Shaping a minibinder for a bacterial DUF3630 domain-containing protein

The starting design is a 70-residue minibinder of strands and helices, with no reliable placement on its target, a bacterial DUF3630 domain-containing protein. All structures and effects described here come from computer predictions of the interface, not from measurements.

Target: MRTNLEFRSSTLMANPPEDEPQGEATARFLAERLPAHGFEVEKVHAEDWGWRIQIHNEAFPLWIGCGFYPEYPDGVLCFIEPSRPFLRRWFRKIPTQATTEKLADALERIVADSGLAQDLRWWSEKENARG

Starting design: MIIVLMYRLEGGTIYYVVDGKAYTEKEFRKFYKEKKAEGVEFTVYKHPELPKQTIEEIEKAAKEKEKKLN

Here is the predicted structure of the unmutated complex.
Amino acid sequence: MRTNLEFRSSTLMANPPEDEPQGEATARFLAERLPAHGFEVEKVHAEDWGWRIQIHNEAFPLWIGCGFYPEYPDGVLCFIEPSRPFLRRWFRKIPTQATTEKLADALERIVADSGLAQDLRWWSEKENARG
Amino acid sequence: MIIVLMYRLEGGTIYYVVDGKAYTEKEFRKFYKEKKAEGVEFTVYKHPELPKQTIEEIEKAAKEKEKKLN
Repeated sequence: MRTNLEFRSSTLMANPPEDEPQGEATARFLAERLPAHGFEVEKVHAEDWGWRIQIHNEAFPLWIGCGFYPEYPDGVLCFIEPSRPFLRRWFRKIPTQATTEKLADALERIVADSGLAQDLRWWSEKENARG
Repeated sequence: MIIVLMYRLEGGTIYYVVDGKAYTEKEFRKFYKEKKAEGVEFTVYKHPELPKQTIEEIEKAAKEKEKKLN
């Protein structure tokens, strides 16, 4: 399941804010372009760890996290939540993969077509695993 | 070279772990800037074969920090 997109961008990571986490430029760049790919952006805001793009979705909460990837000075990590193929809601399993794969396609296309990014890479299933 | 473990907890919170010590994004940015000024390189370790004990230690440390903030 494609949920963690890693790339480098000196442009998107050029001016980190002093008082907020890194990832704002990335989040706003993606949010501006997601509607052209069929995704309605509800909110873009900072978290303690990075920036969050909240995306309208009726079945379950859907969002993208944007932050710093420290292997490179200009490293970026964008991740999709939910990161599991099913969510438990009440007494049901709600499948997520159809929606998150469409979002992953949109993310990859936006970033690849931008001309701002190098070394695009989705994490493997092993790399996505928490433990 | 410094090896960084990058973990995403339930709810999206990200922790960076260096030598068994967990850092929030804000704490890690400070650490990162200091080490970069010294000429130190970083690499991110993201293999799923991390020791289960190490993962449990990270989660325990994150929970202890959460209690201190509350």

Each variant is made from, and compared with, the best design so far. Residues belong to the binder unless marked as the target's.

What does R8→Y + R29→Y + K46→Q + I55→D do? Result: Predicted affinity is lower. Three positive charges go and helix 2 gains an acid, but the binder still has no clear placement.

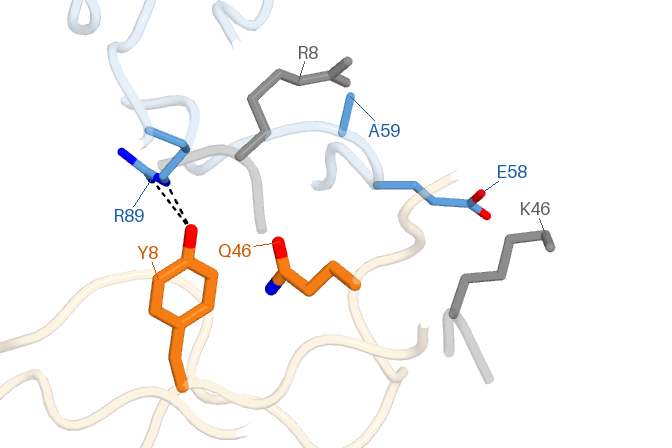
K46→Q and R8→Y near target E58, A59 and R89, with the old binder overlaid on the new pose (old side chains gray, new orange, target residues blue). Here and below, any dashes link polar atoms that lie close in one sampled model; the text follows the consensus of the predictions, so the two can differ.

How does R8→M + G12→K + E25→D + H47→F fare? Result: It is predicted to weaken binding. Three strands and helix 1 change, with no trustworthy contacts to explain the loss.

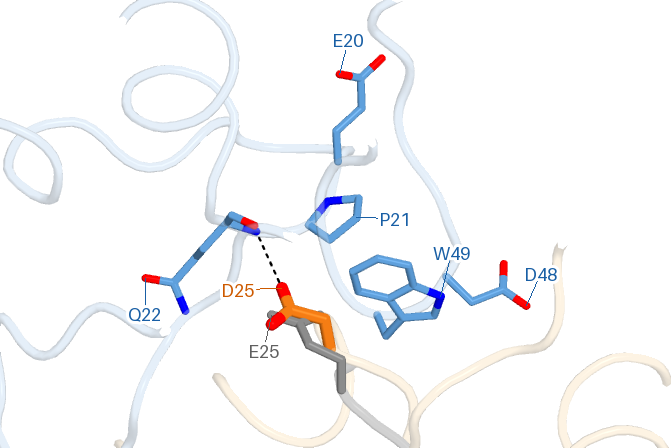
E25→D near target P21, Q22 and W49.

What about M6→A, in strand 1? Result: Trimming methionine to a methyl group is predicted to be damaging. The pose remains uncertain.

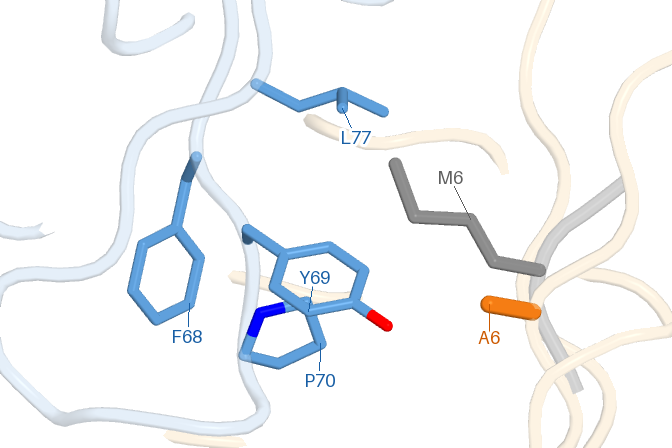
M6→A near target Y69, P70 and L77.

What follows from R8→P + E10→Y + I14→M + F42→E? Result: The variant is predicted to bind more weakly, again without a dependable pose. Proline may disrupt strand 1, but its effect is not isolated.

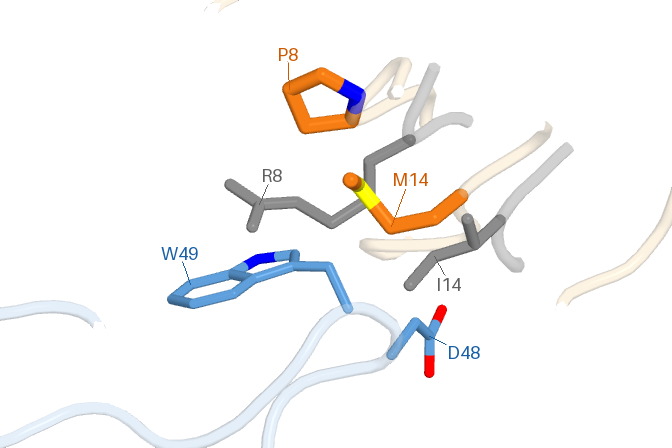
R8→P and I14→M near target D48 and W49, with the old binder overlaid on the new pose.

What does M6→Y do? Result: Predicted affinity is much higher, and the substitution is kept. The binder now takes a defined position, with Y6 against target Y69, L77 and W123. A broad ring plausibly suits this aromatic, hydrophobic patch better than flexible methionine.

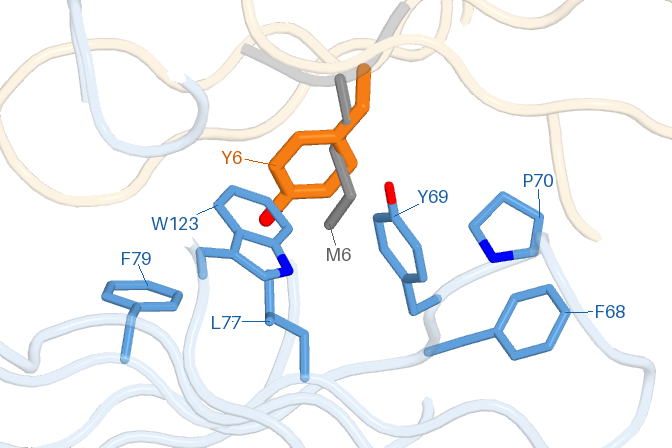
M6→Y near target Y69, L77 and W123.

How does Y16→M + R29→H + Y32→I + K46→A compare? Result: It is predicted to be severely damaging, and the placement becomes unreliable. Previously, Y16 and R29 hydrogen-bond to the target backbone, Y32 lies against target F68 and P70, and K46 forms salt bridges with target E6 and E127. Losing any of these could matter.

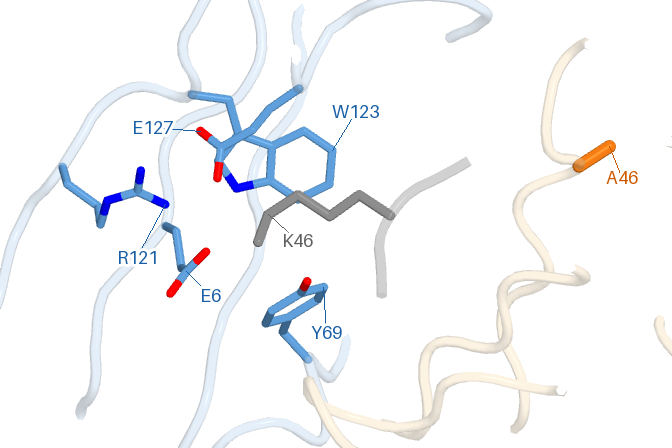
K46→A near target E6, W123 and E127, overlaid on the earlier pose.

What happens with R8→K, in strand 1? Result: Predicted affinity falls. Both side chains rest on target F79, but lysine trades a hydrogen bond to target N4 for a salt bridge with target E81. Arginine's flat, hydrogen-bonding tip seems to offer more than charge alone.

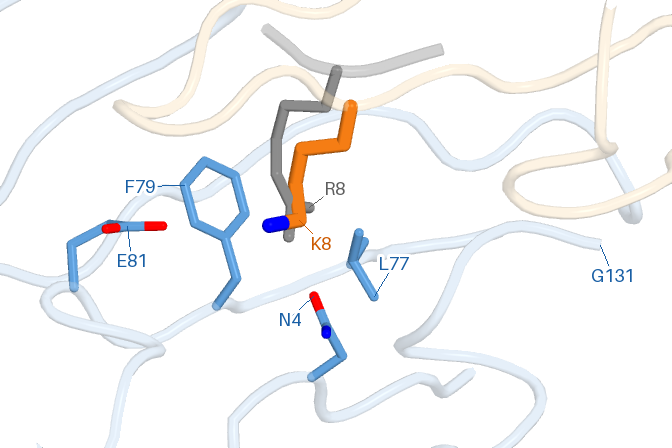
R8→K near target N4, F79 and E81.

What about P48→A + E49→R + Q53→I + A61→K? Result: The set is predicted to strengthen binding greatly and is carried forward. Loop positions 48 and 49, previously without stable contacts, both form backbone-to-backbone hydrogen bonds with target R130. R49 also bonds to the backbone of target S83 and leans on target A129, while F28 gains contact with target F68. I53 and K61 make no lasting contact. Replacing proline frees a backbone NH, which may help the loop pair up, though no substitution can be credited alone.

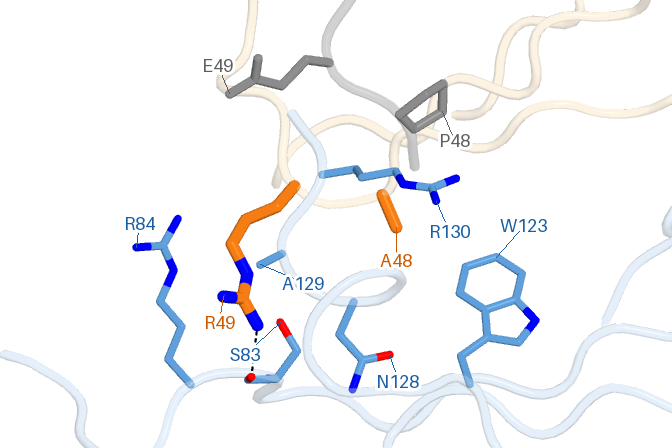
E49→R and P48→A near target S83, A129 and R130, with the old binder overlaid on the new pose.

What does E25→R do in helix 1? Result: Predicted affinity is much lower. Packing against target P21 and W49 persists, but hydrogen bonds to target Q22 give way to one with the backbone of target D48, and F28 leaves target F68. The site probably favors glutamate's ability to accept hydrogen bonds.

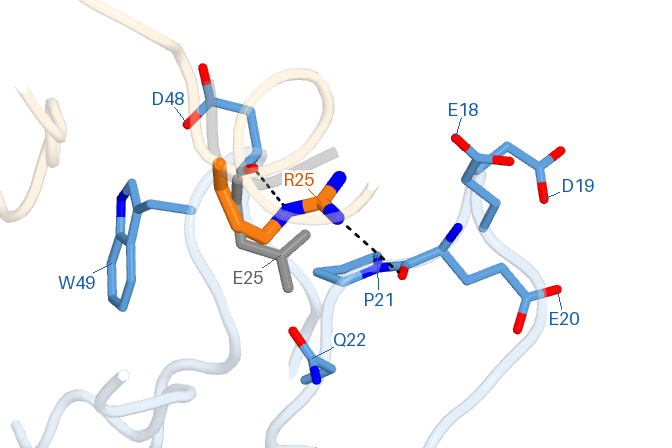
E25→R near target Q22, D48 and W49.

How does R8→K + G12→S + Y32→L + R49→F fare? Result: It is predicted to bind far more weakly, with no credible pose. The substitutions remove two hydrogen-bonding arginines and the ring lying on target F68, P70 and P73. Their shares of the loss cannot be separated.

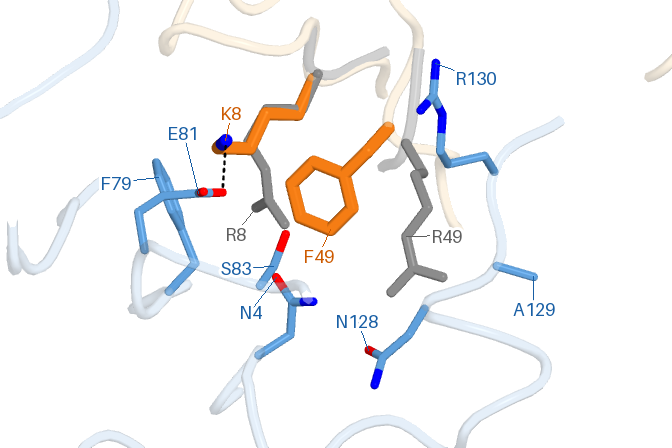
R49→F and R8→K near target N4, F79, S83 and R130.

And E25→I? Result: This is predicted to be highly damaging, leaving the placement uncertain. Isoleucine cannot reproduce glutamate's hydrogen bonds to target Q22, suggesting that hydrophobic bulk beside target P21 and W49 is not enough.

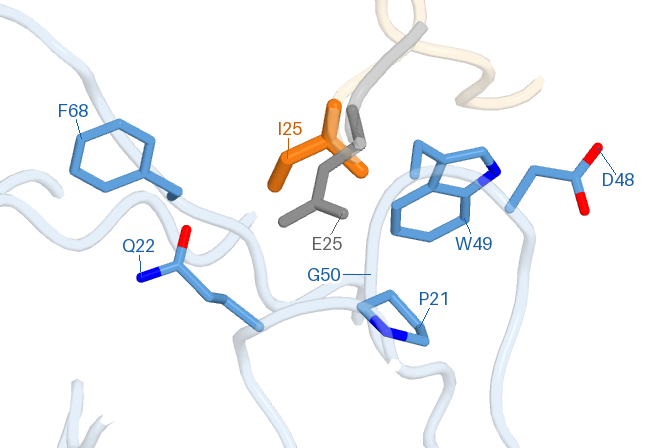
E25→I near target P21, Q22 and W49.

What comes of R8→K + F28→Y + K46→A + L50→I? Result: Predicted affinity drops sharply, and no clear pose remains. Alanine cannot keep K46's salt bridge with target E127, but the three milder exchanges also alter contacting residues, so the cause is unresolved.

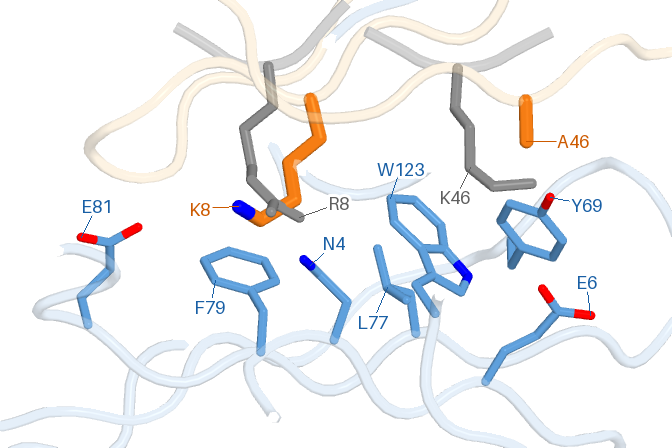
K46→A and R8→K near target N4, Y69, F79 and W123.

What about Y32→R + K46→H + A48→S + R49→H? Result: The combination is predicted to weaken binding. The salt bridge to target E127 and the backbone pairing with target R130 disappear. New contacts, including salt bridges from R8 to target E81 and from E10 to target R84, apparently fail to compensate.

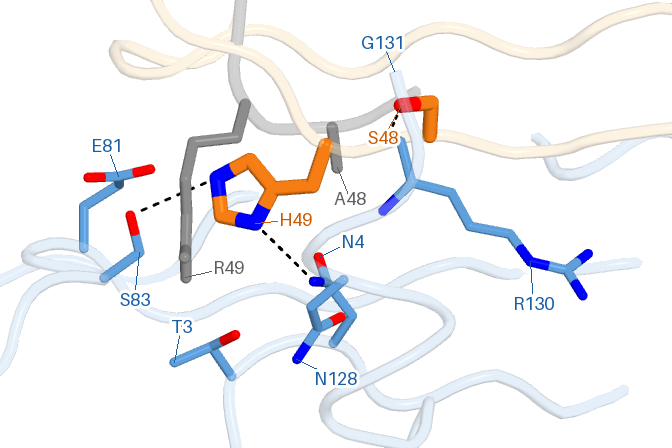
R49→H and A48→S near target N4, S83 and R130.

What does I14→V do in strand 2? Result: It is predicted to be advantageous and joins the best design so far. Valine is one carbon smaller and retains the branching that suits a strand. Both residues sit against target W49, so the contacts do not explain the gain.

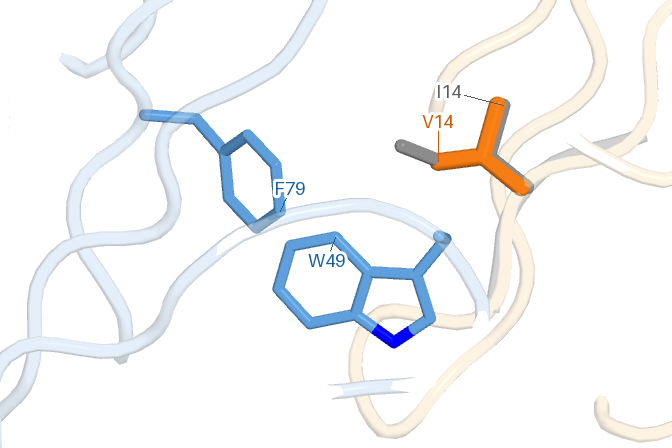
I14→V near target W49 and F79.

How does K26→I + F28→L + Y32→W + L50→D compare? Result: Binding is predicted to be much weaker. I26 gains packing against target E20, but position 28 loses target F68, W32 has no stable contact, and D50 only grazes target G131. Poorer fit of both helix and loop may contribute.

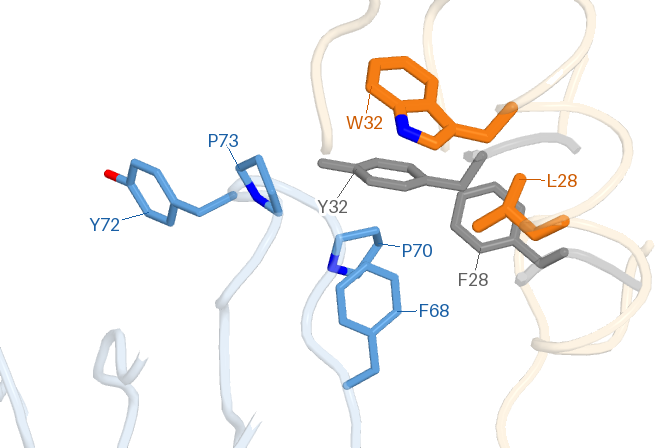
Y32→W and F28→L near target F68, P70 and P73.

What happens with Y6→F? Result: Removing the hydroxyl is predicted to weaken binding greatly. The ring keeps its neighbors and adds target P70, while contacts shift elsewhere, with R49 leaving target A129. Y6 shows no hydrogen bond to the target, so the size of the loss lacks a clear explanation.

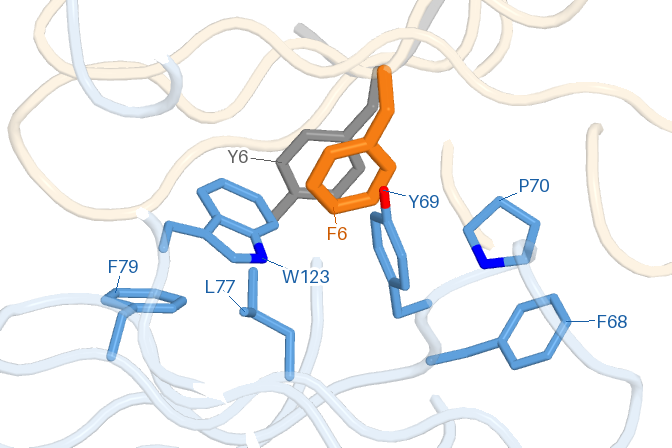
Y6→F near target Y69, P70, L77 and W123.

What follows from R8→G + V14→A + E25→R + Y32→F? Result: Predicted affinity is far lower, and the pose is no longer dependable. Side chains that meet target F79 and W49 are cut back. E25→R, already predicted to be very damaging alone, probably contributes.

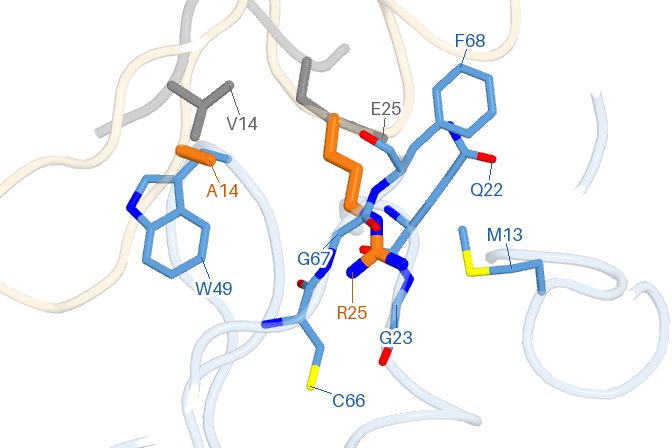
E25→R and V14→A near target Q22, W49 and F68, overlaid on the earlier pose.

What does F28→D do in helix 1? Result: The variant is predicted to bind much more weakly. Aspartate loses the ring's contacts with target F68 and P70, a nonpolar surface likely ill suited to a charge. Hydrogen bonds from E25 to target Q22 and from A48 to target R130 are also lost.

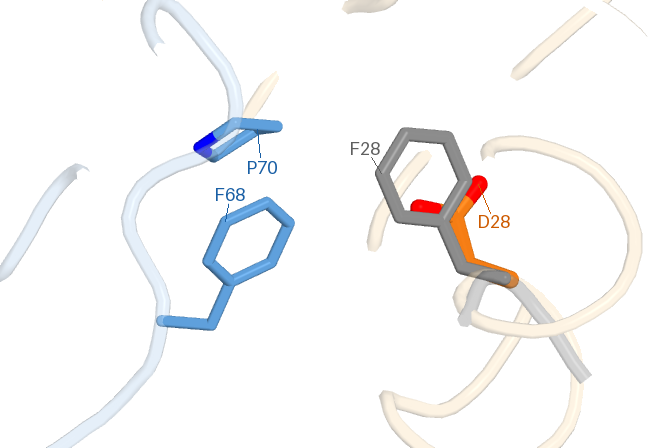
F28→D near target F68 and P70.

The best design overall carries M6→Y + I14→V + P48→A + E49→R + Q53→I + A61→K. It has a confidently modelled interface and is predicted to bind far more tightly than the start.

Final design: MIIVLYYRLEGGTVYYVVDGKAYTEKEFRKFYKEKKAEGVEFTVYKHARLPKITIEEIEKKAKEKEKKLN

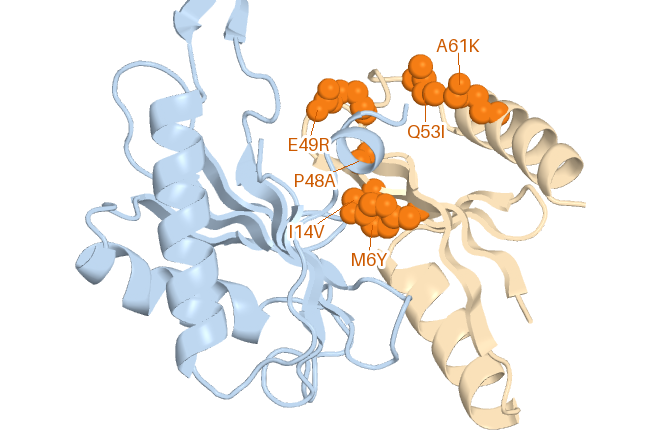
The whole final complex, with the target pale blue, the binder pale orange and side chains that differ from the start as orange spheres.

The predictions favor a binder that surrounds target F68, Y69 and P70 with rings. Position 6 calls specifically for tyrosine, which also reaches target L77 and W123, and position 28 suits phenylalanine. Y16 and Y32, changed only in groups, and the untested V44 complete this patch. Against target W49, valine is preferred to isoleucine at 14.

Around these, the predictions favor glutamate at 25 for target Q22, arginine at 8 for target N4 and F79, and a loop with A48 and R49 that pairs with the backbone of target R130. Less directly supported are R29, bonding to the target backbone at P17, E18 and E20, K46, pairing with target E127, and H47 and L50 against target G131. They argue against arginine or isoleucine at 25, an acid at 28, and assuming that similar residues are interchangeable, as with phenylalanine at 6 or lysine at 8.